Engineer: The target is a stretch of 7-alpha-hydroxysteroid dehydrogenase from Enterobacteriaceae: MFNSDNLRLDGKCAIITGAGAGIGKEIAITFATAGASVVVSDINADAANHVVDEIQQLGGQAFACRCDITSEQETLCTGRLCRQ

The starting binder is a 119-residue nanobody: EVQLVESGGGLVKPGGSLRLSCAASGFTFSPVVEFWFRQAPGKEREFVSAILEHGNTNYADSVKGRFTISRDNAKNSLYLQMNSLRAEDTAVYYCVTILESGGILSPYWGQGTLVTVSS

The two are predicted to dock like this:
């Protein structure tokens, strides 16, 4: 079980691609538990939204973004979400 | 381009040992934190171990005393020494490297290496 006492990310933002499932999802949850704001980026918008909901129920902060990593415009959108 | 390649997995009997390696390329500064995660067939992925930039380590309760995480900055490599292996340690093991630039954290991970612990 990850213990966030010796890793705090308060005030930082993480942009995590492929975060709707798999290892990306577990990284997103771990970062949110450590206090980071997390942009959950995935081409599958439903999967991204579910991970955001899970993070919010744990008391974390997250935002979903449907992002095709080959699209420069969608990549810029994830940066804007981090700056909110 | 950041790349991570896990290796060192294989078949081992209970009580045996394996050392996993994660060779990283495409960056020249210390990661904020690096992780080992694992996923057993049909189960959710789980945290195994972490090592922070300053050398502090963290372990899941199920592996404490048996597994040791380490890194070699000169080789840009992360290691997991696994001793006293049990059947429940059977999983695909993934390394994850976290880099920071401009206040934004970016994770990178590899394809995983399979560890099978079986009689």
């Amino acid at each position: 079980m990850f213990n966030s006492d010796n890793l705090r990310l308060d005030g930082k933002c993480a942009i995590i691609t492929g975060a709707g499932a798999g290892i990306g999802k577990e990284i997103a949850i771990t970062f949110a538990t450590a206090g980071a704001s997390v942009v959950v980026s995935d081409i599958n918008a439903d999967a991204a939204n579910h991970v955001v909901d899970e993070i919010q129920q744990l008391g974390g902060q997250a935002f979903a973004c449907r992002c095709d990593i080959t699209s420069e415009q969608e990549t810029l959108c994830t940066g804007r979400l981090c700056r909110q | 381009e950041v790349q991570l390649v896990e290796s060192g997995g294989g078949l081992v009997k209970p009580g045996g040992s394996l050392r996993l390696s994660c060779a990283a390329s495409g960056f020249t500064f210390s990661p904020v934190v690096e992780f080992w995660f694992r996923q057993a067939p049909g189960k959710e992925r789980e945290f195994v171990s972490a090592i922070l930039e300053h050398g502090n380590t963290n372990y899941a309760d199920s592996v404490k005393g048996r597994f040791t995480i380490s890194r070699d900055n000169a080789k840009n490599s992360l290691y997991l020494q696994m001793n006293s292996l049990r059947a429940e340690d059977t999983a695909v093991y993934y390394c994850v490297t976290i880099l920071e630039s401009g206040g934004i954290l970016s994770p990178y991970w590899g394809q995983g290496t399979l560890v099978t612990v079986s009689s």

Where do they meet?

Analyst: Every structure and binding outcome here is computed rather than measured. Numbering runs sequentially along each chain, not by an antibody scheme.

The binder's CDR3 lies along a target strand, with Gly103 and Leu105 making backbone hydrogen bonds to it, while binder Glu100 forms a salt bridge with target Lys12. Framework residues Phe37, Arg45 and Trp109 cover the target helix around Ile23. CDR1 and CDR2 meet the target's N-terminal loop around Asn6 and Leu7, and CDR1 also reaches its helical Phe31.

Engineer: What does Asn56Ser in CDR2 do?

Analyst: It is predicted to improve binding, and this design becomes the incumbent. Asn56 has no stable target contact, and serine only grazes target Asn6. Elsewhere, binder Phe37 gains target Ile27 and binder Ala50 gains target Phe2, while binder Val33 loses target Leu7. The benefit may therefore be indirect.

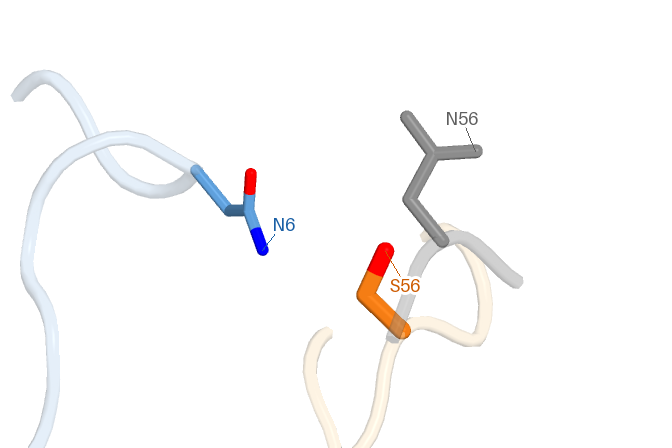
Asn56Ser beside target Asn6, with the old side chain gray, the new one orange and target residues blue. In every panel, a dashed line is a polar contact in that particular model; only those that persist from model to model count as bonds in the text.

Engineer: And Pro107Gln in CDR3, on top of that?

Analyst: This too is predicted to improve binding, so it is carried forward. Proline rests against target Ile16 and Ile27, whereas glutamine hydrogen-bonds to Thr17 on the target strand. That polar link plausibly outweighs the lost packing, though other contacts shift as well.

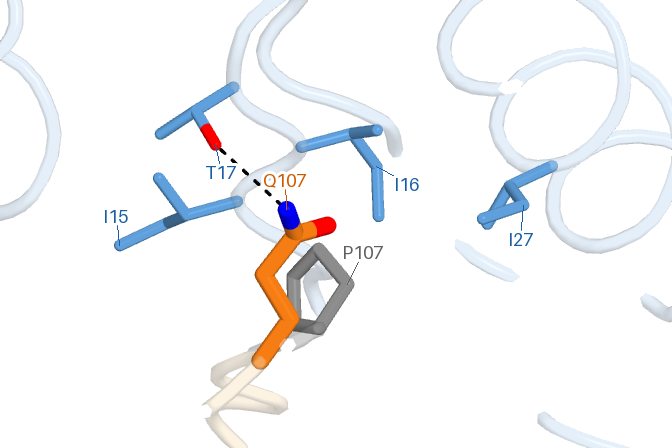
Pro107Gln with target Ile15, Ile16, Thr17 and Ile27.

Engineer: What about Glu100Gln, Leu105Met and Gln107Leu together?

Analyst: The combination is predicted to impair binding severely, and no reliable pose emerges. It removes the charge facing target Lys12 and the hydrogen bond to Thr17, and replaces a leucine nestled among target Leu9, Ala14 and Phe31. Any of these CDR3 changes could contribute.

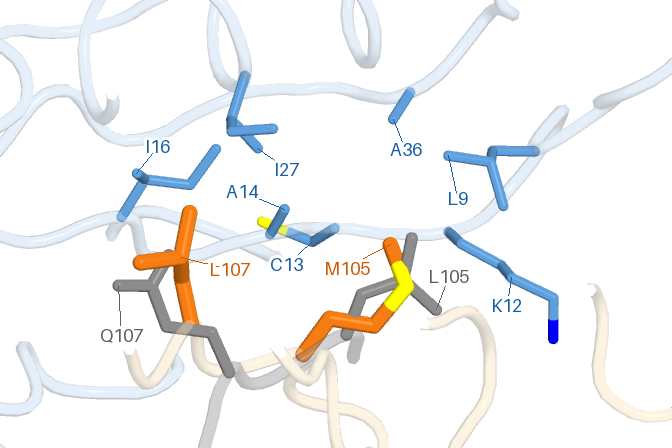
Leu105Met and Gln107Leu amid target residues including Leu9, Ala14, Ile16 and Ile27.

Engineer: How does Glu100Asp fare alone?

Analyst: Predicted binding is essentially unchanged, so the incumbent keeps glutamate. Aspartate is one carbon shorter but retains both the packing and the salt bridge with target Lys12, which suggests that either reach suffices.

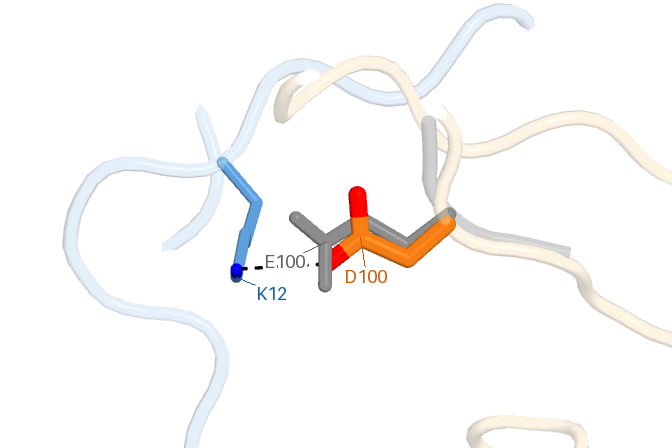
Glu100Asp beside target Lys12.

Engineer: Suppose the design carries Leu52Lys, Glu100Tyr and Leu105Phe.

Analyst: That is predicted to impair binding sharply. In the incumbent, CDR2's Leu52 lies against target Asn6 and Leu7. Lysine brings charge there, tyrosine cannot form the salt bridge, and phenylalanine may crowd the space Leu105 fills. With no trustworthy pose, these remain possibilities.

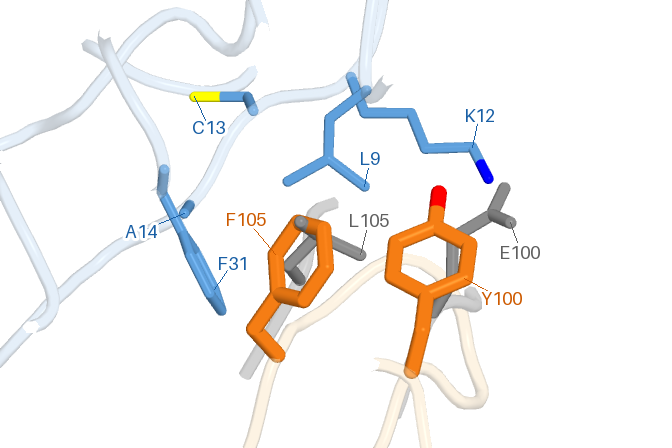
Leu105Phe and Glu100Tyr with target Leu9, Lys12, Cys13, Ala14 and Phe31.

Engineer: What happens with Ile104Leu in CDR3?

Analyst: It is predicted to impair binding greatly. Isoleucine contacts target Ile15 and Cys82, while the leucine design cannot be placed with confidence. The two side chains are equal in size, but isoleucine branches nearer the backbone, which may suit both this surface and a strand conformation.

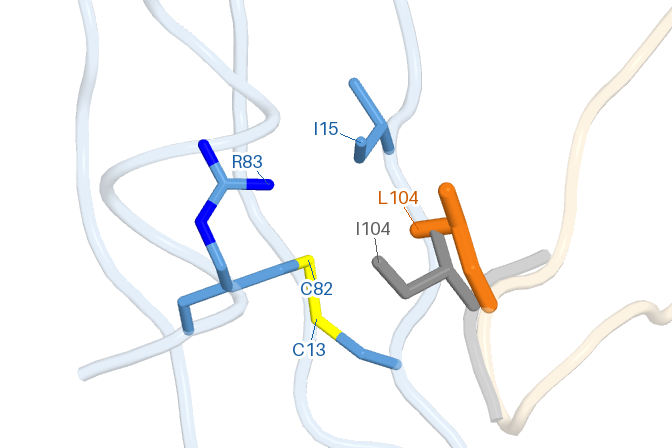
Ile104Leu with target Cys13, Ile15, Cys82 and Arg83.

Engineer: And Gln107Asp?

Analyst: Aspartate is predicted to impair binding heavily, leaving the pose uncertain. It is shorter than glutamine, charged, and lacks a side-chain hydrogen-bond donor, so it may be unable to reproduce the link to target Thr17.

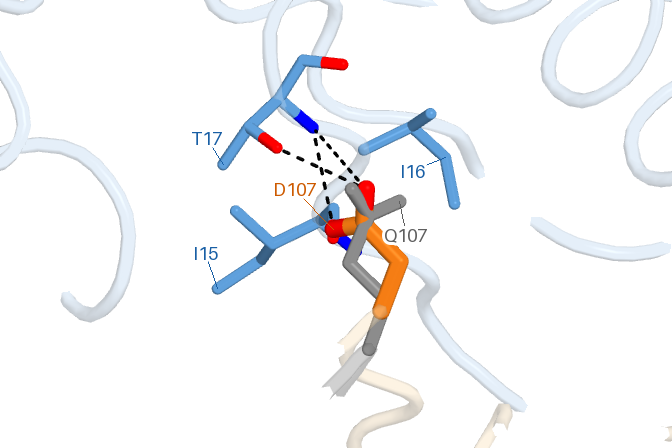
Gln107Asp near target Ile15, Ile16 and Thr17.

Engineer: How about Val32Ile in CDR1, with Ser56His and Glu100Asp?

Analyst: Together they are predicted to improve binding, and all three enter the incumbent. Val32 only brushes target Leu7 and Leu9, whereas the larger isoleucine settles against Leu9. Ser56 hydrogen-bonds to target Asn6 by this stage, and histidine keeps that bond while adding packing. Binder Phe35 also gains target Phe31. Asp100 keeps the salt bridge and is neutral in effect alone, so the gain probably involves one or both of the others.

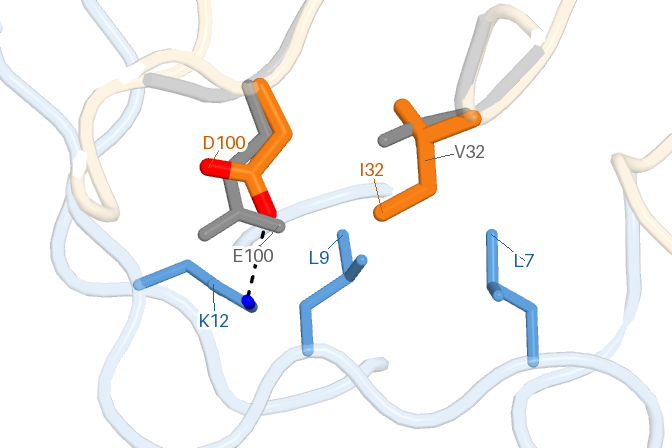
Glu100Asp and Val32Ile with target Leu7, Leu9 and Lys12.

Engineer: What does Phe35Tyr in CDR1 do to that design?

Analyst: It is predicted to impair binding. Phenylalanine sits against target Met1, Phe2 and Phe31, but tyrosine keeps only a glancing contact with Phe31, and binder Ile32 loses target Leu9. The added hydroxyl seems poorly suited to this hydrophobic cluster.

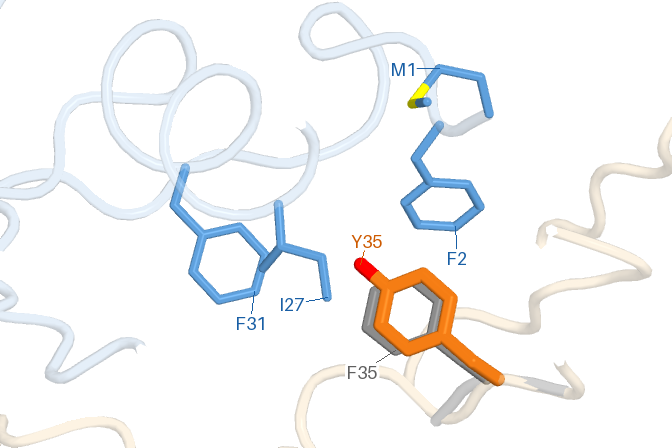
Phe35Tyr among target Met1, Phe2, Ile27 and Phe31.

Engineer: Take Ile32Tyr, His56Ser and Ile104Thr.

Analyst: This set is predicted to impair binding drastically, with no dependable pose. Tyrosine may be too bulky beside target Leu9, and serine offers Asn6 less surface. Threonine keeps isoleucine's branching but brings a hydroxyl toward target Ile15. Their effects cannot be separated.

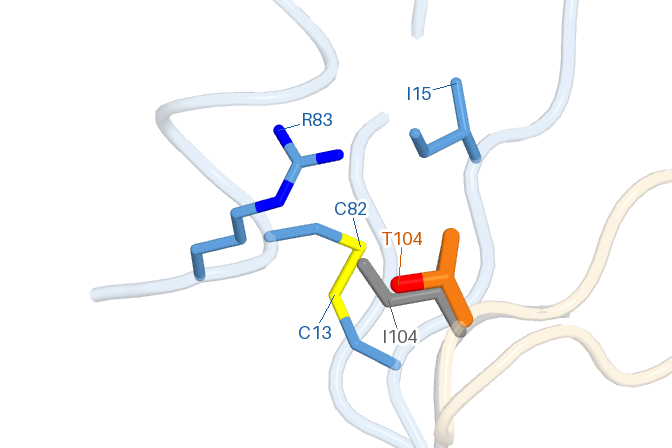
Ile104Thr with target Cys13, Ile15, Cys82 and Arg83.

Engineer: What of Leu52Tyr and His56Arg, plus Ser106Thr in CDR3?

Analyst: They are predicted to impair binding. Tyr52 retains target Asn6 and Leu7 but loses Phe2, and Arg56 gives up the hydrogen bond to Asn6. Thr106 merely skims target Ile15, where serine has no lasting contact. Binder Asn58 gains a bond to target Asn6, but CDR1 loses packing against target Leu9 and Phe31, so the losses apparently dominate.

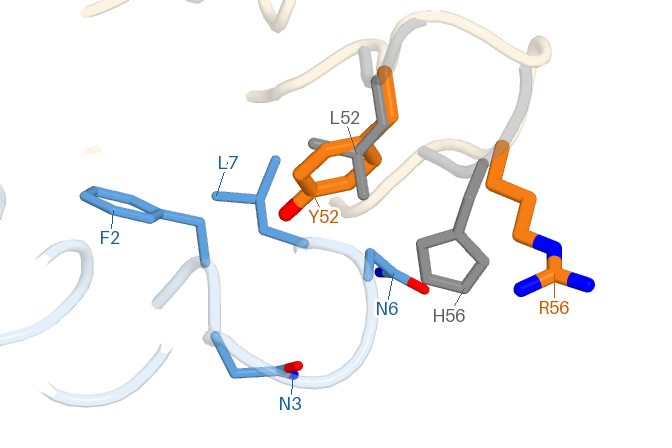
Leu52Tyr and His56Arg by target Phe2, Asn3, Asn6 and Leu7.

Engineer: And Ile32Asp, Leu52Tyr and Gln107Pro?

Analyst: That design is predicted to impair binding severely. Asp32 still touches target Leu9, but sets a charge against a hydrophobic side chain. Tyr52 again loses target Phe2, and Pro107 trades the bond to target Thr17 for contact with Ile16. Each is a plausible cost.

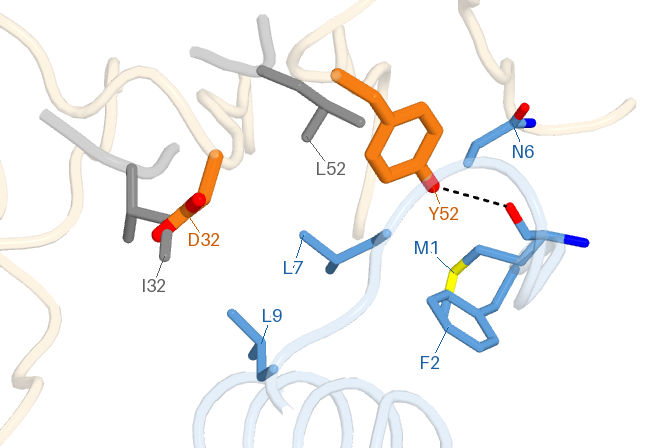
Leu52Tyr and Ile32Asp with target Met1, Phe2, Asn6, Leu7 and Leu9.

Engineer: How do Val33Leu, Leu52Ile and Asp100Gln compare with the incumbent?

Analyst: They are predicted to impair binding greatly, and the pose is unresolved. In the incumbent, CDR1's Val33 meets target Phe2 and Phe31, and Leu52 shares that Phe2. Two mutations reshape this hydrophobic fit, while the third removes the charge opposite target Lys12.

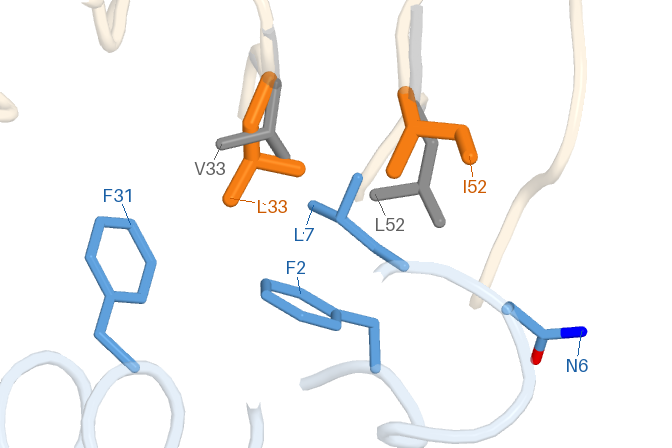
Leu52Ile and Val33Leu, laid onto the earlier design's pose, with target Phe2, Asn6, Leu7 and Phe31.

Engineer: What about Asp100Gln by itself?

Analyst: Even alone, it is predicted to impair binding sharply, again without a reliable pose. Glutamine can hydrogen-bond but cannot form a salt bridge with target Lys12. Since the similarly sized glutamate does about as well as aspartate, negative charge appears to be what matters.

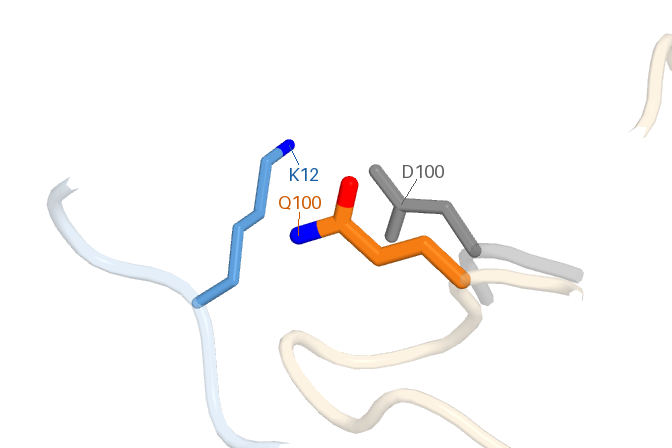
Asp100Gln, laid onto the earlier design's pose, beside target Lys12.

Engineer: And His56Asn?

Analyst: Returning to the starting residue is predicted to impair binding heavily. Asparagine still touches target Asn6 but makes no hydrogen bond to it, unlike histidine. Binder Phe35, Phe37 and Trp109 also lose target Phe31, Met1 and Ile23, respectively. This CDR2 contact may help seat the wider interface.

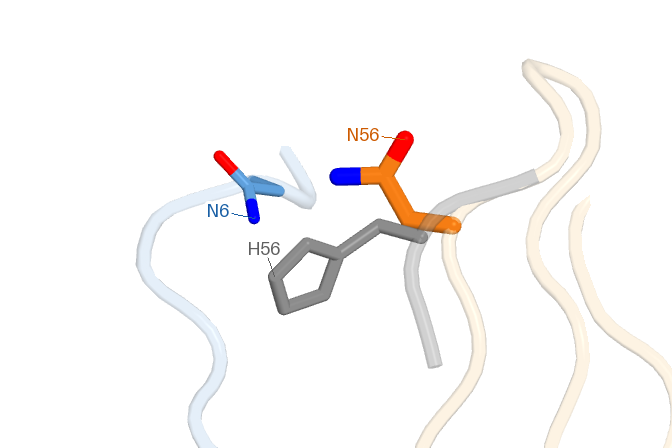
His56Asn next to target Asn6.

Engineer: What does Gly103Glu in CDR3 do?

Analyst: It is predicted to impair binding severely. The backbone bond to target Cys13 survives, and binder Gly102 gains one to target Lys12, although binder Phe35 loses target Phe31. These contacts do not explain so large an effect. Glycine's backbone freedom might matter here.

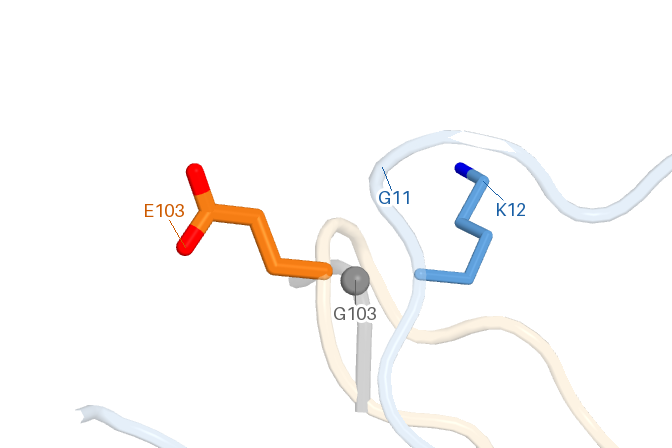
Gly103Glu near target Gly11 and Lys12.

Engineer: Consider Leu52Ile and Asn58Ser in CDR2, with Ile98Leu in CDR3.

Analyst: The three are predicted to impair binding. Positions 52 and 98 keep their partners, the latter being target Phe31. Ser58 exchanges packing against target Met1 and Phe2 for a hydrogen bond to the Met1 backbone. Binder Ile32 and Trp109 lose target Leu9 and Ile23, suggesting a looser fit that cannot be assigned to one mutation.

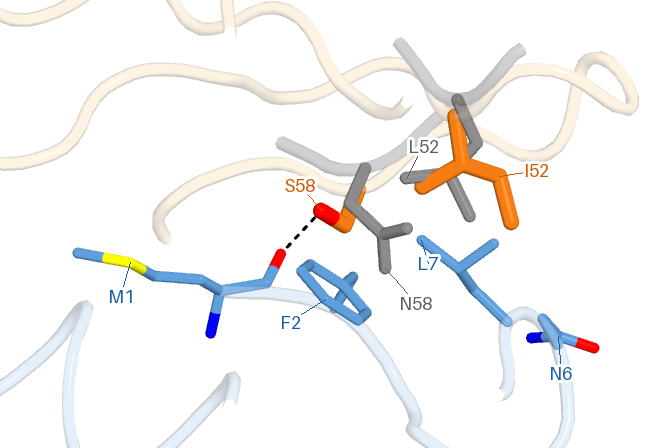
Leu52Ile and Asn58Ser with target Met1, Phe2, Asn6 and Leu7.

Engineer: How does Leu105Tyr fare?

Analyst: Tyrosine is predicted to impair binding drastically, and no convincing pose remains. Leucine contacts target Leu9, Lys12, Cys13, Ala14 and Phe31 while its backbone pairs with Cys13 and Ile15. A large ring with a polar tip probably cannot fit without disturbing that pairing.

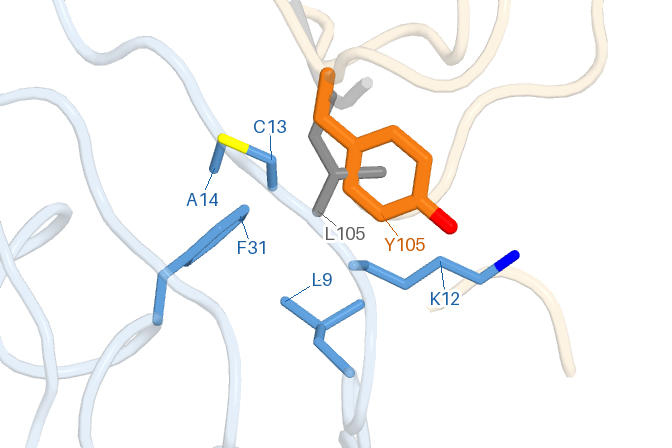
Leu105Tyr among target Leu9, Lys12, Cys13, Ala14 and Phe31.

Engineer: And Ile104Phe?

Analyst: This mutation is predicted to impair binding greatly. The ring still reaches target Ile15 and Cys82, but binder Leu105 loses its backbone bond to Ile15, binder Gln107 its bond to target Thr17, and binder Phe35 its contact with target Phe31. As with leucine, being hydrophobic seems insufficient without isoleucine's shape.

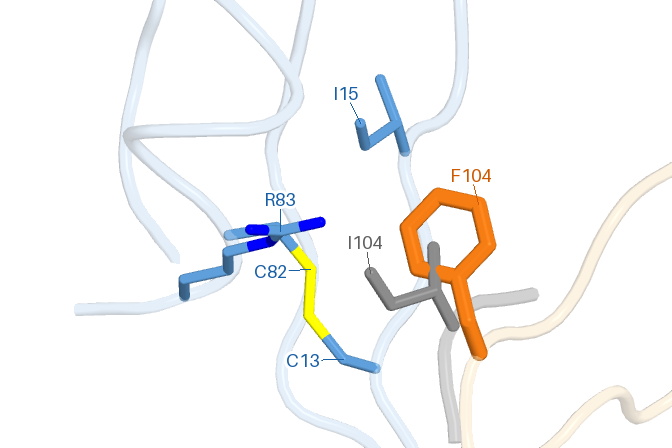
Ile104Phe with target Cys13, Ile15, Cys82 and Arg83.

Engineer: Which design comes out best overall?

Analyst: The one carrying Val32Ile, Asn56His, Glu100Asp and Pro107Gln relative to the start. It is predicted to bind far better than the starting design, with a confidently modelled interface. Its sequence is: EVQLVESGGGLVKPGGSLRLSCAASGFTFSPIVEFWFRQAPGKEREFVSAILEHGHTNYADSVKGRFTISRDNAKNSLYLQMNSLRAEDTAVYYCVTILDSGGILSQYWGQGTLVTVSS

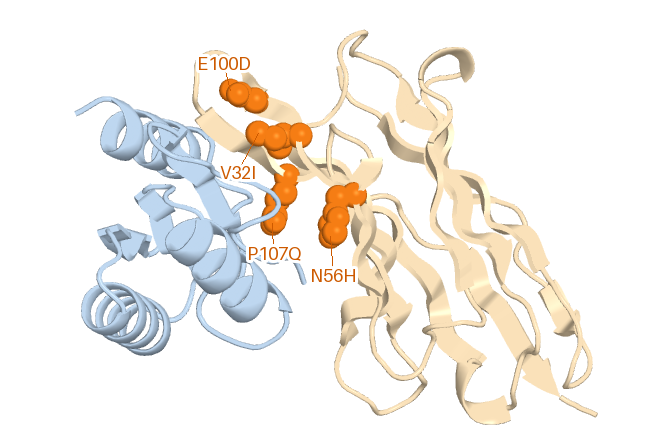
The whole final complex, with the target pale blue, the binder pale orange and side chains that differ from the start as orange spheres.

Engineer: So what does this target want from a binder?

Analyst: The predictions favor a CDR3 that pairs with the target strand at Cys13 and Ile15, using glycine at binder position 103, isoleucine at 104 and leucine at 105. On either side, they favor an acid at 100 for target Lys12 and glutamine at 107 for target Thr17.

For the target's N-terminal loop and Phe31, they favor hydrophobic binder residues, namely Ile32, Val33, Phe35 and Leu52, along with His56 to both pack against and hydrogen-bond to target Asn6. The evidence at 32, 33 and 52 comes only from combined mutations. Binder Phe37, Arg45 and Trp109 cover target Ile23, but are never varied.

The predictions argue against neutralizing position 100, putting an acid at 103 or 107, adding a hydroxyl at 35, returning to asparagine at 56, or placing aromatic rings at 104 or 105. At 104, even moving a branch by one carbon carries a large predicted cost.